Target, the PLAT domain of human inactive pancreatic lipase-related protein 1: WRYGVSITLSGRTATGQIKVALFGNKGNTHQYSIFRGILKPGSTHSYEFDAKLDVGTIEKVKFLWNNNVINPTLPKVGATKITVQKGEEKTVYNFCSEDTVREDTLLTLTPC

Starting binder, a nanobody (VHH): EVQLLESGGGEVQPGGSLRLSCAASGFTFSLSIMSWYRQAPGKQREWVSVIDFLGNADYAESVKGRFTISRDNAKNTLYLQMSSLRAEDTAVYYCARSRSSNPEEPPDSWGQGTLVTVKP

This is the structural model for those sequences.
């Protein structure tokens, strides 16, 4: 099953990678790495992946980030919006949050 | 089978404009992340622009403000509007399908290219 993901970042600038997992009424995906590099607030990052299962109707998205280097300021990163496009159905799902998280902390985004 | 066919290349004077097109088939175009690359004679292929399935676009610094990427999902067609062309824009331009909007990640499919020549 094909999924397209677009993430708009928030919080503070950091270096690292961002990951998401999709949670639906029929199942969940594992975490997919969407982007690695400089995580700038307001930037948009997009990725397309094939999941082995259909999650059904997407109910939430879980986001996390982590770094490969020391961040001495202990920044928090989040996503104001994550948009998911589900393959053959051309269905678009929007998920929002106002929160930010430290590295390796899950952020849950809910429908908006 | 993924197929990407570029068209619209040609010769143009400095300061001129061209519009490149890429006809796509063999995949769900409306979900795709699409890119333009170019290769000047004797140089490595370089990233020019990317557009995601929502229409969010990004550009290499050397073309920002002069080039516009767009897509028509109903026609399965990717476009590159090039304006204020310079001699350094002379290259073969390639349409590509990417898995990521990150230009550091290589595309998974390429077209055969269309030549753009900017001559005085």
């Amino acid at each position: 099953w094909r999924y397209g993901v677009s993430i708009t970042l928030s919080g503070r600038t950091a270096t690292g990678q961002i990951k998401v997992a999709l949670f639906g009424n029929k199942g969940n995906t594992h975490q997919y790495s969407i982007f690695r590099g400089i995580l700038k607030p307001g930037s948009t990052h997009s990725y397309e992946f094939d999941a082995k299962l259909d999650v059904g109707t997407i109910e939430k998205v879980k986001f996390l980030w982590n770094n490969n280097v020391i961040n001495p300021t202990l920044p928090k990163v989040g996503a104001t919006k994550i948009t998911v496009q589900k393959g053959e159905e051309k269905t678009v799902y929007n998920f929002c949050s106002e929160d930010t998280v430290r590295e390796d902390t899950l952020l849950t985004l809910t429908p908006c | 089978e993924v197929q990407l066919l570029e068209s619209g290349g040609g010769e143009v004077q400095p300061g001129g404009s061209l519009r490149l097109s890429c006809a796509a088939s063999g995949f769900t175009f409306s979900l795709s992340i699409m890119s333009w690359y170019r290769q000047a004679p004797g140089k490595q292929r370089e990233w020019v622009s990317v557009i995601d399935f929502l229409g969010n676009a990004d550009y290499a610094e050397s073309v920002k403000g002069r080039f516009t990427i767009s897509r028509d999902n109903a026609k399965n067609t990717l476009y590159l509007q090039m304006s204020s062309l310079r001699a350094e824009d002379t290259a073969v331009y390639y349409c590509a399908r990417s898995r990521s909007s990150n230009p550091e990640e290589p595309p998974d499919s390429w077209g055969q290219g269309t030549l753009v020549t900017v001559k005085p």

The site spans target strands bearing R2, G4 to S6, I34 to R36, T44 to E48, T83 and Q85, along with loop residues G87 to E89 and V92. All three binder CDR loops touch the target. Numbering is sequential along each chain and follows no antibody scheme. All structures and changes in binding described here are computed, and none has been measured.

Design 1 applies F53N+R99D to the starting binder. F53, in CDR2, rests on target G4, V5 and Q85, while R99, in CDR3, pairs its backbone with that of target E48 and forms a salt bridge with target D50. Predicted binding is weaker. No reliable pose emerges, but losing an aromatic surface or placing an acid near the target's acidic residues could each be costly.

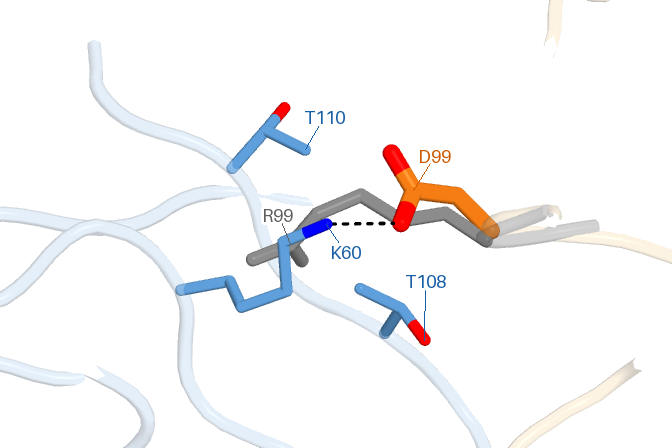
R99D with target K60, T108 and T110, the old binder laid onto the new pose (old side chain gray, new orange, target residues blue). Dashes in these pictures mark polar contacts in a single prediction; the text goes by what most predictions agree on, which may be fewer bonds.

Design 2 makes the CDR3 replacement N102L, where asparagine lies against target F35. The result is a predicted loss. The binder's placement is uncertain, though the result suggests that the polar amide suits this position better than a branched hydrocarbon, even beside an aromatic ring.

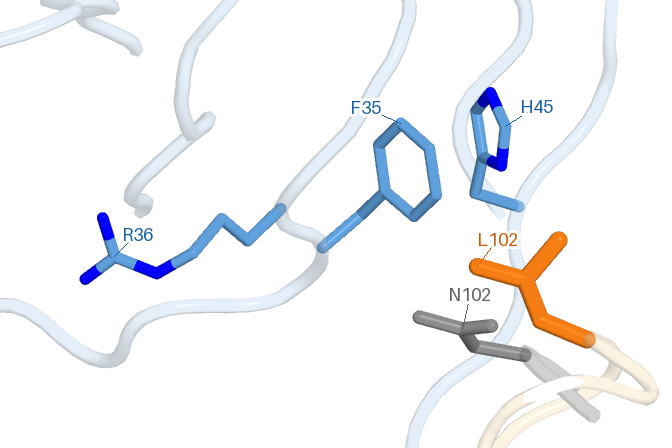
N102L with target F35, R36 and H45.

In design 3, S30P+F53L, the CDR1 serine only grazes target Q85, whereas F53 covers target G4, V5 and Q85. The modelled interaction gets much weaker, and the new contacts cannot be assigned. Leucine may fit the strand surface less well than a flat ring, or proline may distort CDR1.

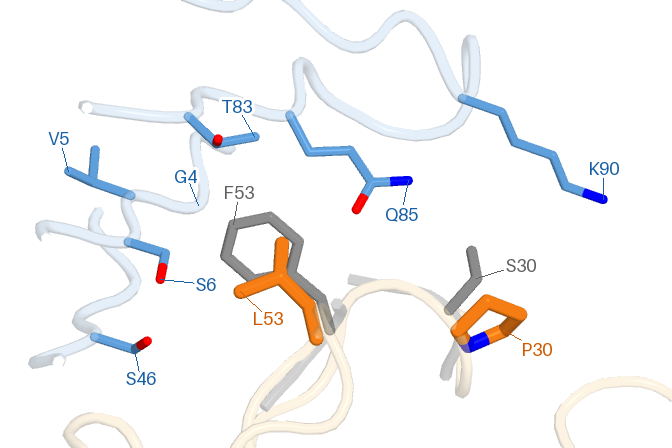
S30P+F53L with target G4, V5, S6 and Q85.

Design 4 is L31Y+S101T. L31, in CDR1, touches target Q85 and G87, and S101, in CDR3, lies against target S46 and hydrogen-bonds to its backbone. The pair is expected to help and becomes the running best. T101 keeps the serine's contacts. Y31 retains the leucine's, adds packing against target R2 and E88, and hydrogen-bonds to both, reaching R2 through its own backbone and E88 at the target's backbone. These additions make tyrosine the likelier contributor, although this design cannot separate the replacements.

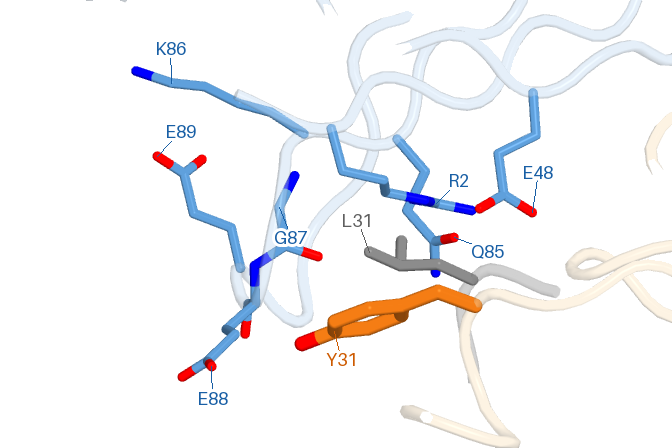
L31Y with target R2, Q85, G87 and E88.

Design 5, S100F+T101W, alters neighbouring CDR3 residues that sit on target Y47 and S46, respectively. A large predicted loss follows, with no dependable pose. Bulky rings may not fit where the two backbones approach closely enough to hydrogen-bond.

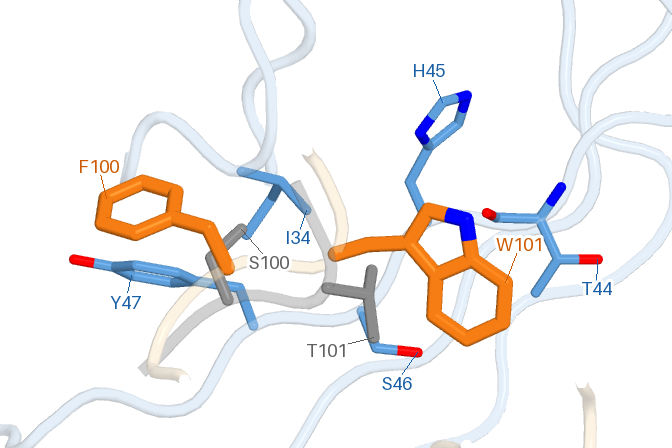
S100F+T101W with target H45, S46 and Y47.

Design 6 introduces D58N+D108L in CDR2 and CDR3, where neither aspartate is in steady contact with the target. Predicted binding is stronger, and both replacements are carried forward. The new residues make no lasting contact either, and binder R99 loses its salt bridge to target D50, so contacts do not explain the result. Reduced negative charge may suit a site with several glutamates.

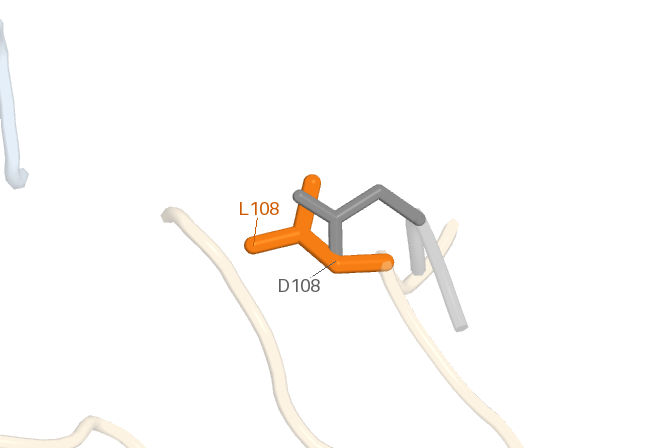
D108L, with no target residue near enough to be drawn.

Design 7 carries R99W+N102Q. R99 now lies against target Y47 while pairing with the E48 backbone, and N102 touches target F35. The combination is expected to hurt. Both new residues keep those contacts, Q102 adds a hydrogen bond to the target R36 backbone, and binder I33 and D52 gain contacts. However, Y31 loses its bond to target R2 and its packing on E88, and S100 comes away from target Y47. The larger side chains may shift the binder at a net cost.

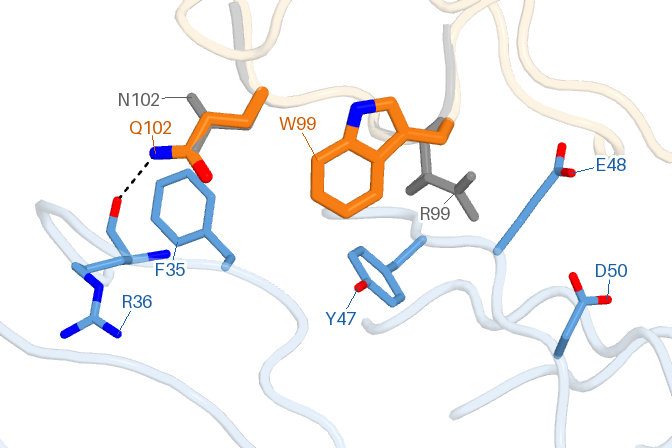
R99W+N102Q with target F35, R36, Y47 and E48.

Design 8, F53L+S100R, replaces the ring over target G4, V5 and Q85 and the serine beside target Y47. Predicted binding is much weaker, and the binder cannot be placed reliably. The F53L shared with design 3 points toward a need for the ring, but crowding by arginine is also plausible.

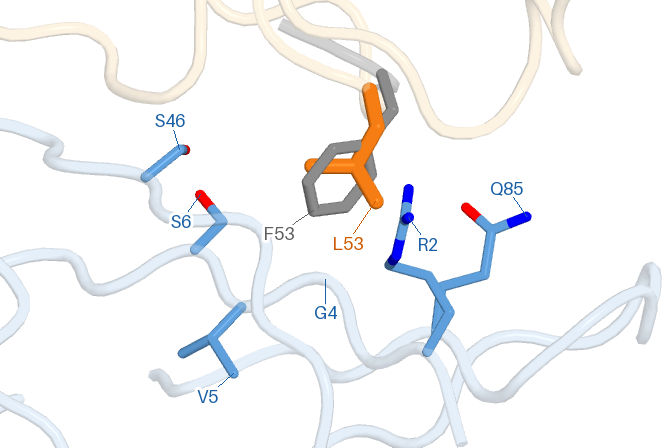
F53L with target G4, V5, S6 and Q85.

In design 9, R97S+T101H, the CDR3 arginine just brushes target E48, while T101 is hydrogen-bonded to the target S46 backbone. The predicted loss is large. With no trustworthy pose the cause stays open: histidine may be too bulky at 101, or R97 may support the shape of CDR3.

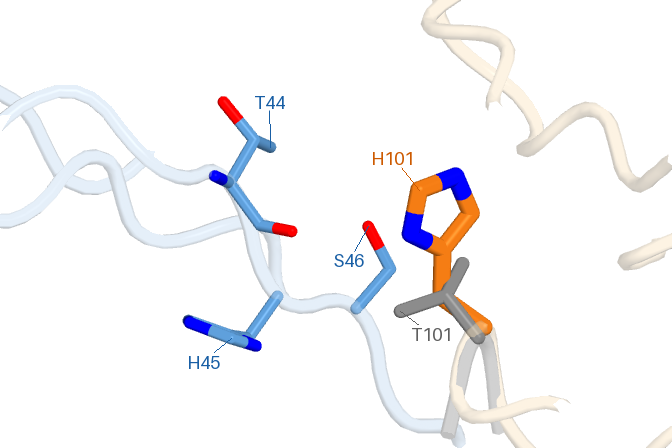
T101H with target T44, H45 and S46.

Design 10 reverts one position with Y31L, removing a tyrosine that touches target R2, Q85 and E88. The modelled interaction gets weaker. Leucine lies against target R2, Q85 and G87 but makes none of the tyrosine's hydrogen bonds, and binder R97 comes close to the like-charged target R2. This isolates an advantage of tyrosine over leucine, probably from its polar contacts.

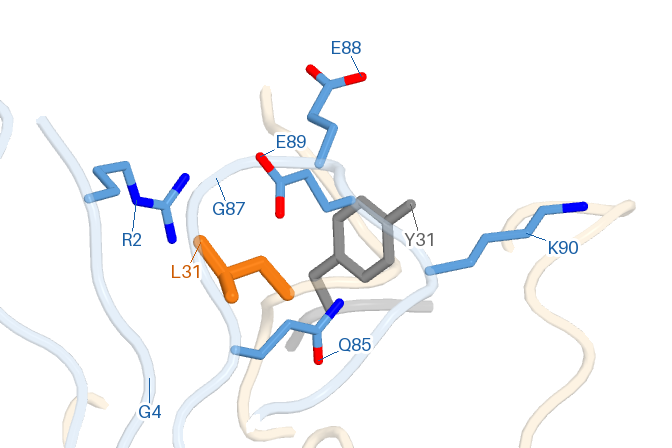
Y31L with target R2, Q85, G87 and E88.

Design 11, Y31L+T101S, removes the same tyrosine together with the threonine on target S46. This too gives a predicted loss. L31 behaves as before, R97 again nears target R2, and binder D52 and F53 pick up contacts with target S6. Because S101 reproduces the threonine's contacts, position 31 is the likely cause.

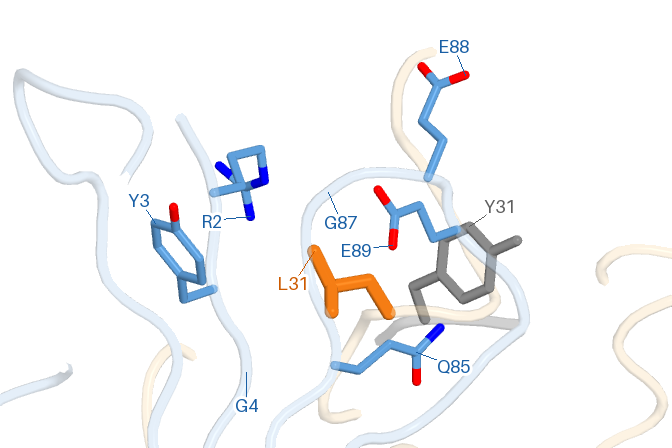
Y31L with target R2, Y3, Q85, G87 and E88.

Design 12 combines F53S+N102L, at residues resting on the target's G4, V5 and Q85 patch and on its F35, respectively. The modelled interaction becomes far weaker, leaving no credible pose. N102L was already unfavorable alone in the starting binder, and serine probably leaves bare much of the surface that F53 covers.

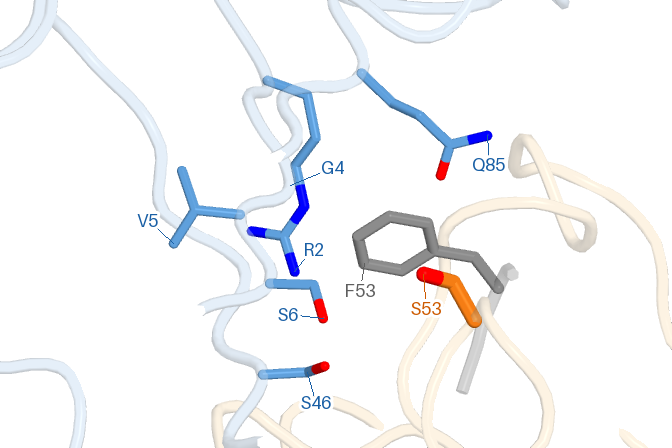
F53S with target G4, V5, S6 and Q85.

Design 13 makes the single replacement Y31H, where tyrosine touches target Q85 and hydrogen-bonds with target R2 and E88. It brings a predicted gain and becomes the running best. Histidine stays against target Q85 and E88 and hydrogen-bonds to Q85 and the backbones of G87 and E89. A compact ring that can donate and accept hydrogen bonds seems to match this loop, even though binder R97 moves near target R2.

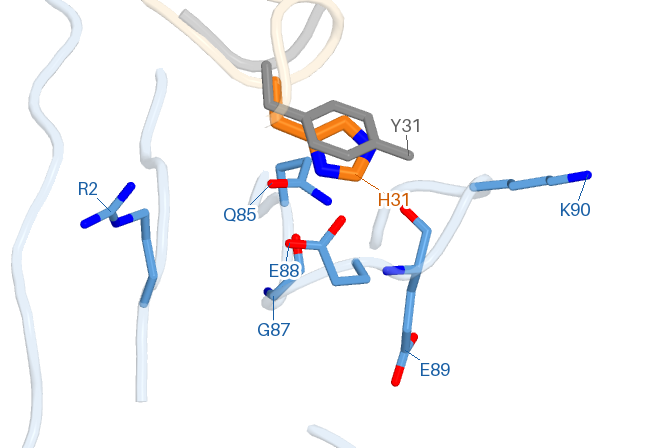
Y31H with target R2, Q85, G87, E88 and E89.

Design 14, H31R, exchanges the histidine bonded to target Q85, G87 and E89 for a longer, charged residue. Predicted binding is weaker. Arginine bonds to the target backbone from G87 to E89 but lacks the hydrogen bond to Q85. Elsewhere, binder R99 gains a bond to the target E48 backbone, while R97 loses the salt bridge it makes with E48 in the running best. These losses, or the cost of ordering a flexible side chain, may outweigh the additions.

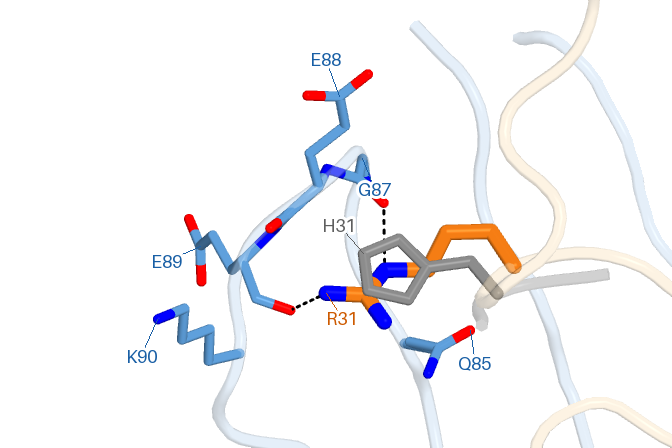
H31R with target Q85, G87, E88 and E89.

Design 15 is I33L+S100I. I33, in CDR1, lies on target S46 and Y47 and bonds through its backbone to E48, while S100 touches target Y47 and bonds to the S46 backbone. The pair is expected to hurt considerably, and the resulting pose is unreliable. Isoleucine removes a hydroxyl and adds bulk at 100, and altered branching at 33 could disturb packing on the same target strand.

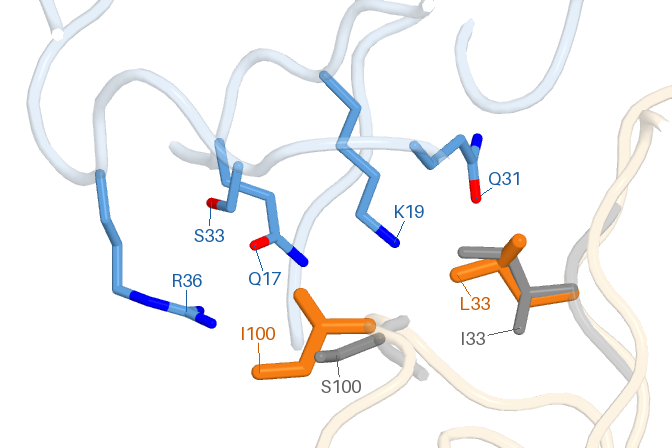
I33L+S100I with target Q17, K19, Q31, S33 and R36, the old binder laid onto the new pose.

Design 16, H31K+R99Y, changes the histidine at target Q85 and the adjoining loop, and the arginine on target Y47 and E48. Predicted binding is essentially unchanged, so the running best stays. K31 keeps hydrogen bonds to the target G87 and E89 backbones and reaches Q85 through its own backbone. Y99 preserves the arginine's contacts, although binder R97 loses its salt bridge. Similar contacts may explain the similar result, or opposing effects may cancel.

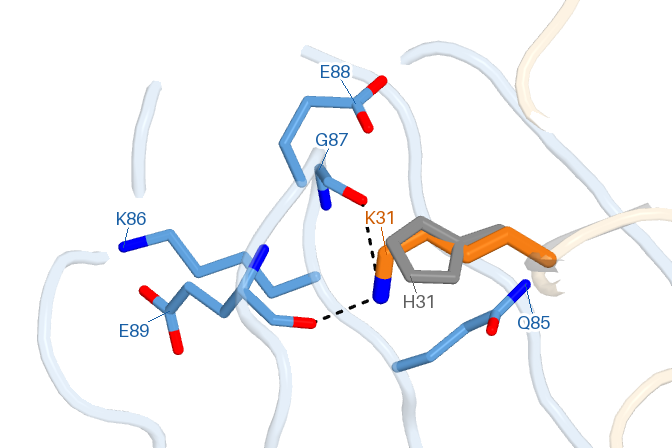
H31K with target Q85, G87, E88 and E89.

The overall best is design 13, which carries L31H+D58N+S101T+D108L relative to the start. Its predicted binding is much stronger than the starting binder's, and its interface is modelled with moderate confidence.

Final binder: EVQLLESGGGEVQPGGSLRLSCAASGFTFSHSIMSWYRQAPGKQREWVSVIDFLGNANYAESVKGRFTISRDNAKNTLYLQMSSLRAEDTAVYYCARSRSTNPEEPPLSWGQGTLVTVKP

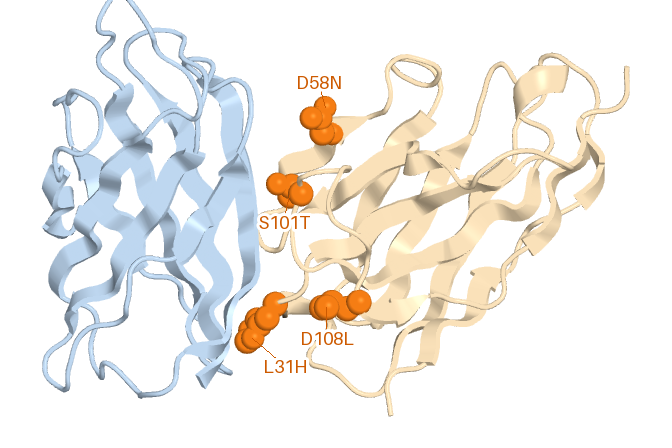
The whole final complex, with the target pale blue, the binder pale orange and side chains that differ from the start as orange spheres.

The predictions favor a binder that follows the target strand from S46 to E48 closely, using I33 and the backbones of residues 99 and 101. Small hydroxyl-bearing residues suit this stretch: serine at 100, and threonine or serine at 101. Every design with a bulky residue at either position shows a large predicted loss, though always alongside another replacement. The same caveat applies to keeping F53 over target G4, V5 and Q85. At binder position 102, asparagine is preferred to leucine beside target F35.

The clearest preference is at binder position 31, where the predictions favor a polar side chain that hydrogen-bonds to target Q85 and the nearby loop backbone. Histidine does better than tyrosine or arginine, tyrosine does better than leucine, and lysine may be tolerated. Removing the binder's acids at 58 and 108 is favored as a pair. The changes to avoid, on these predictions, are crowding positions 100 and 101, giving up the ring at 53 and leaving a purely hydrophobic side chain at 31.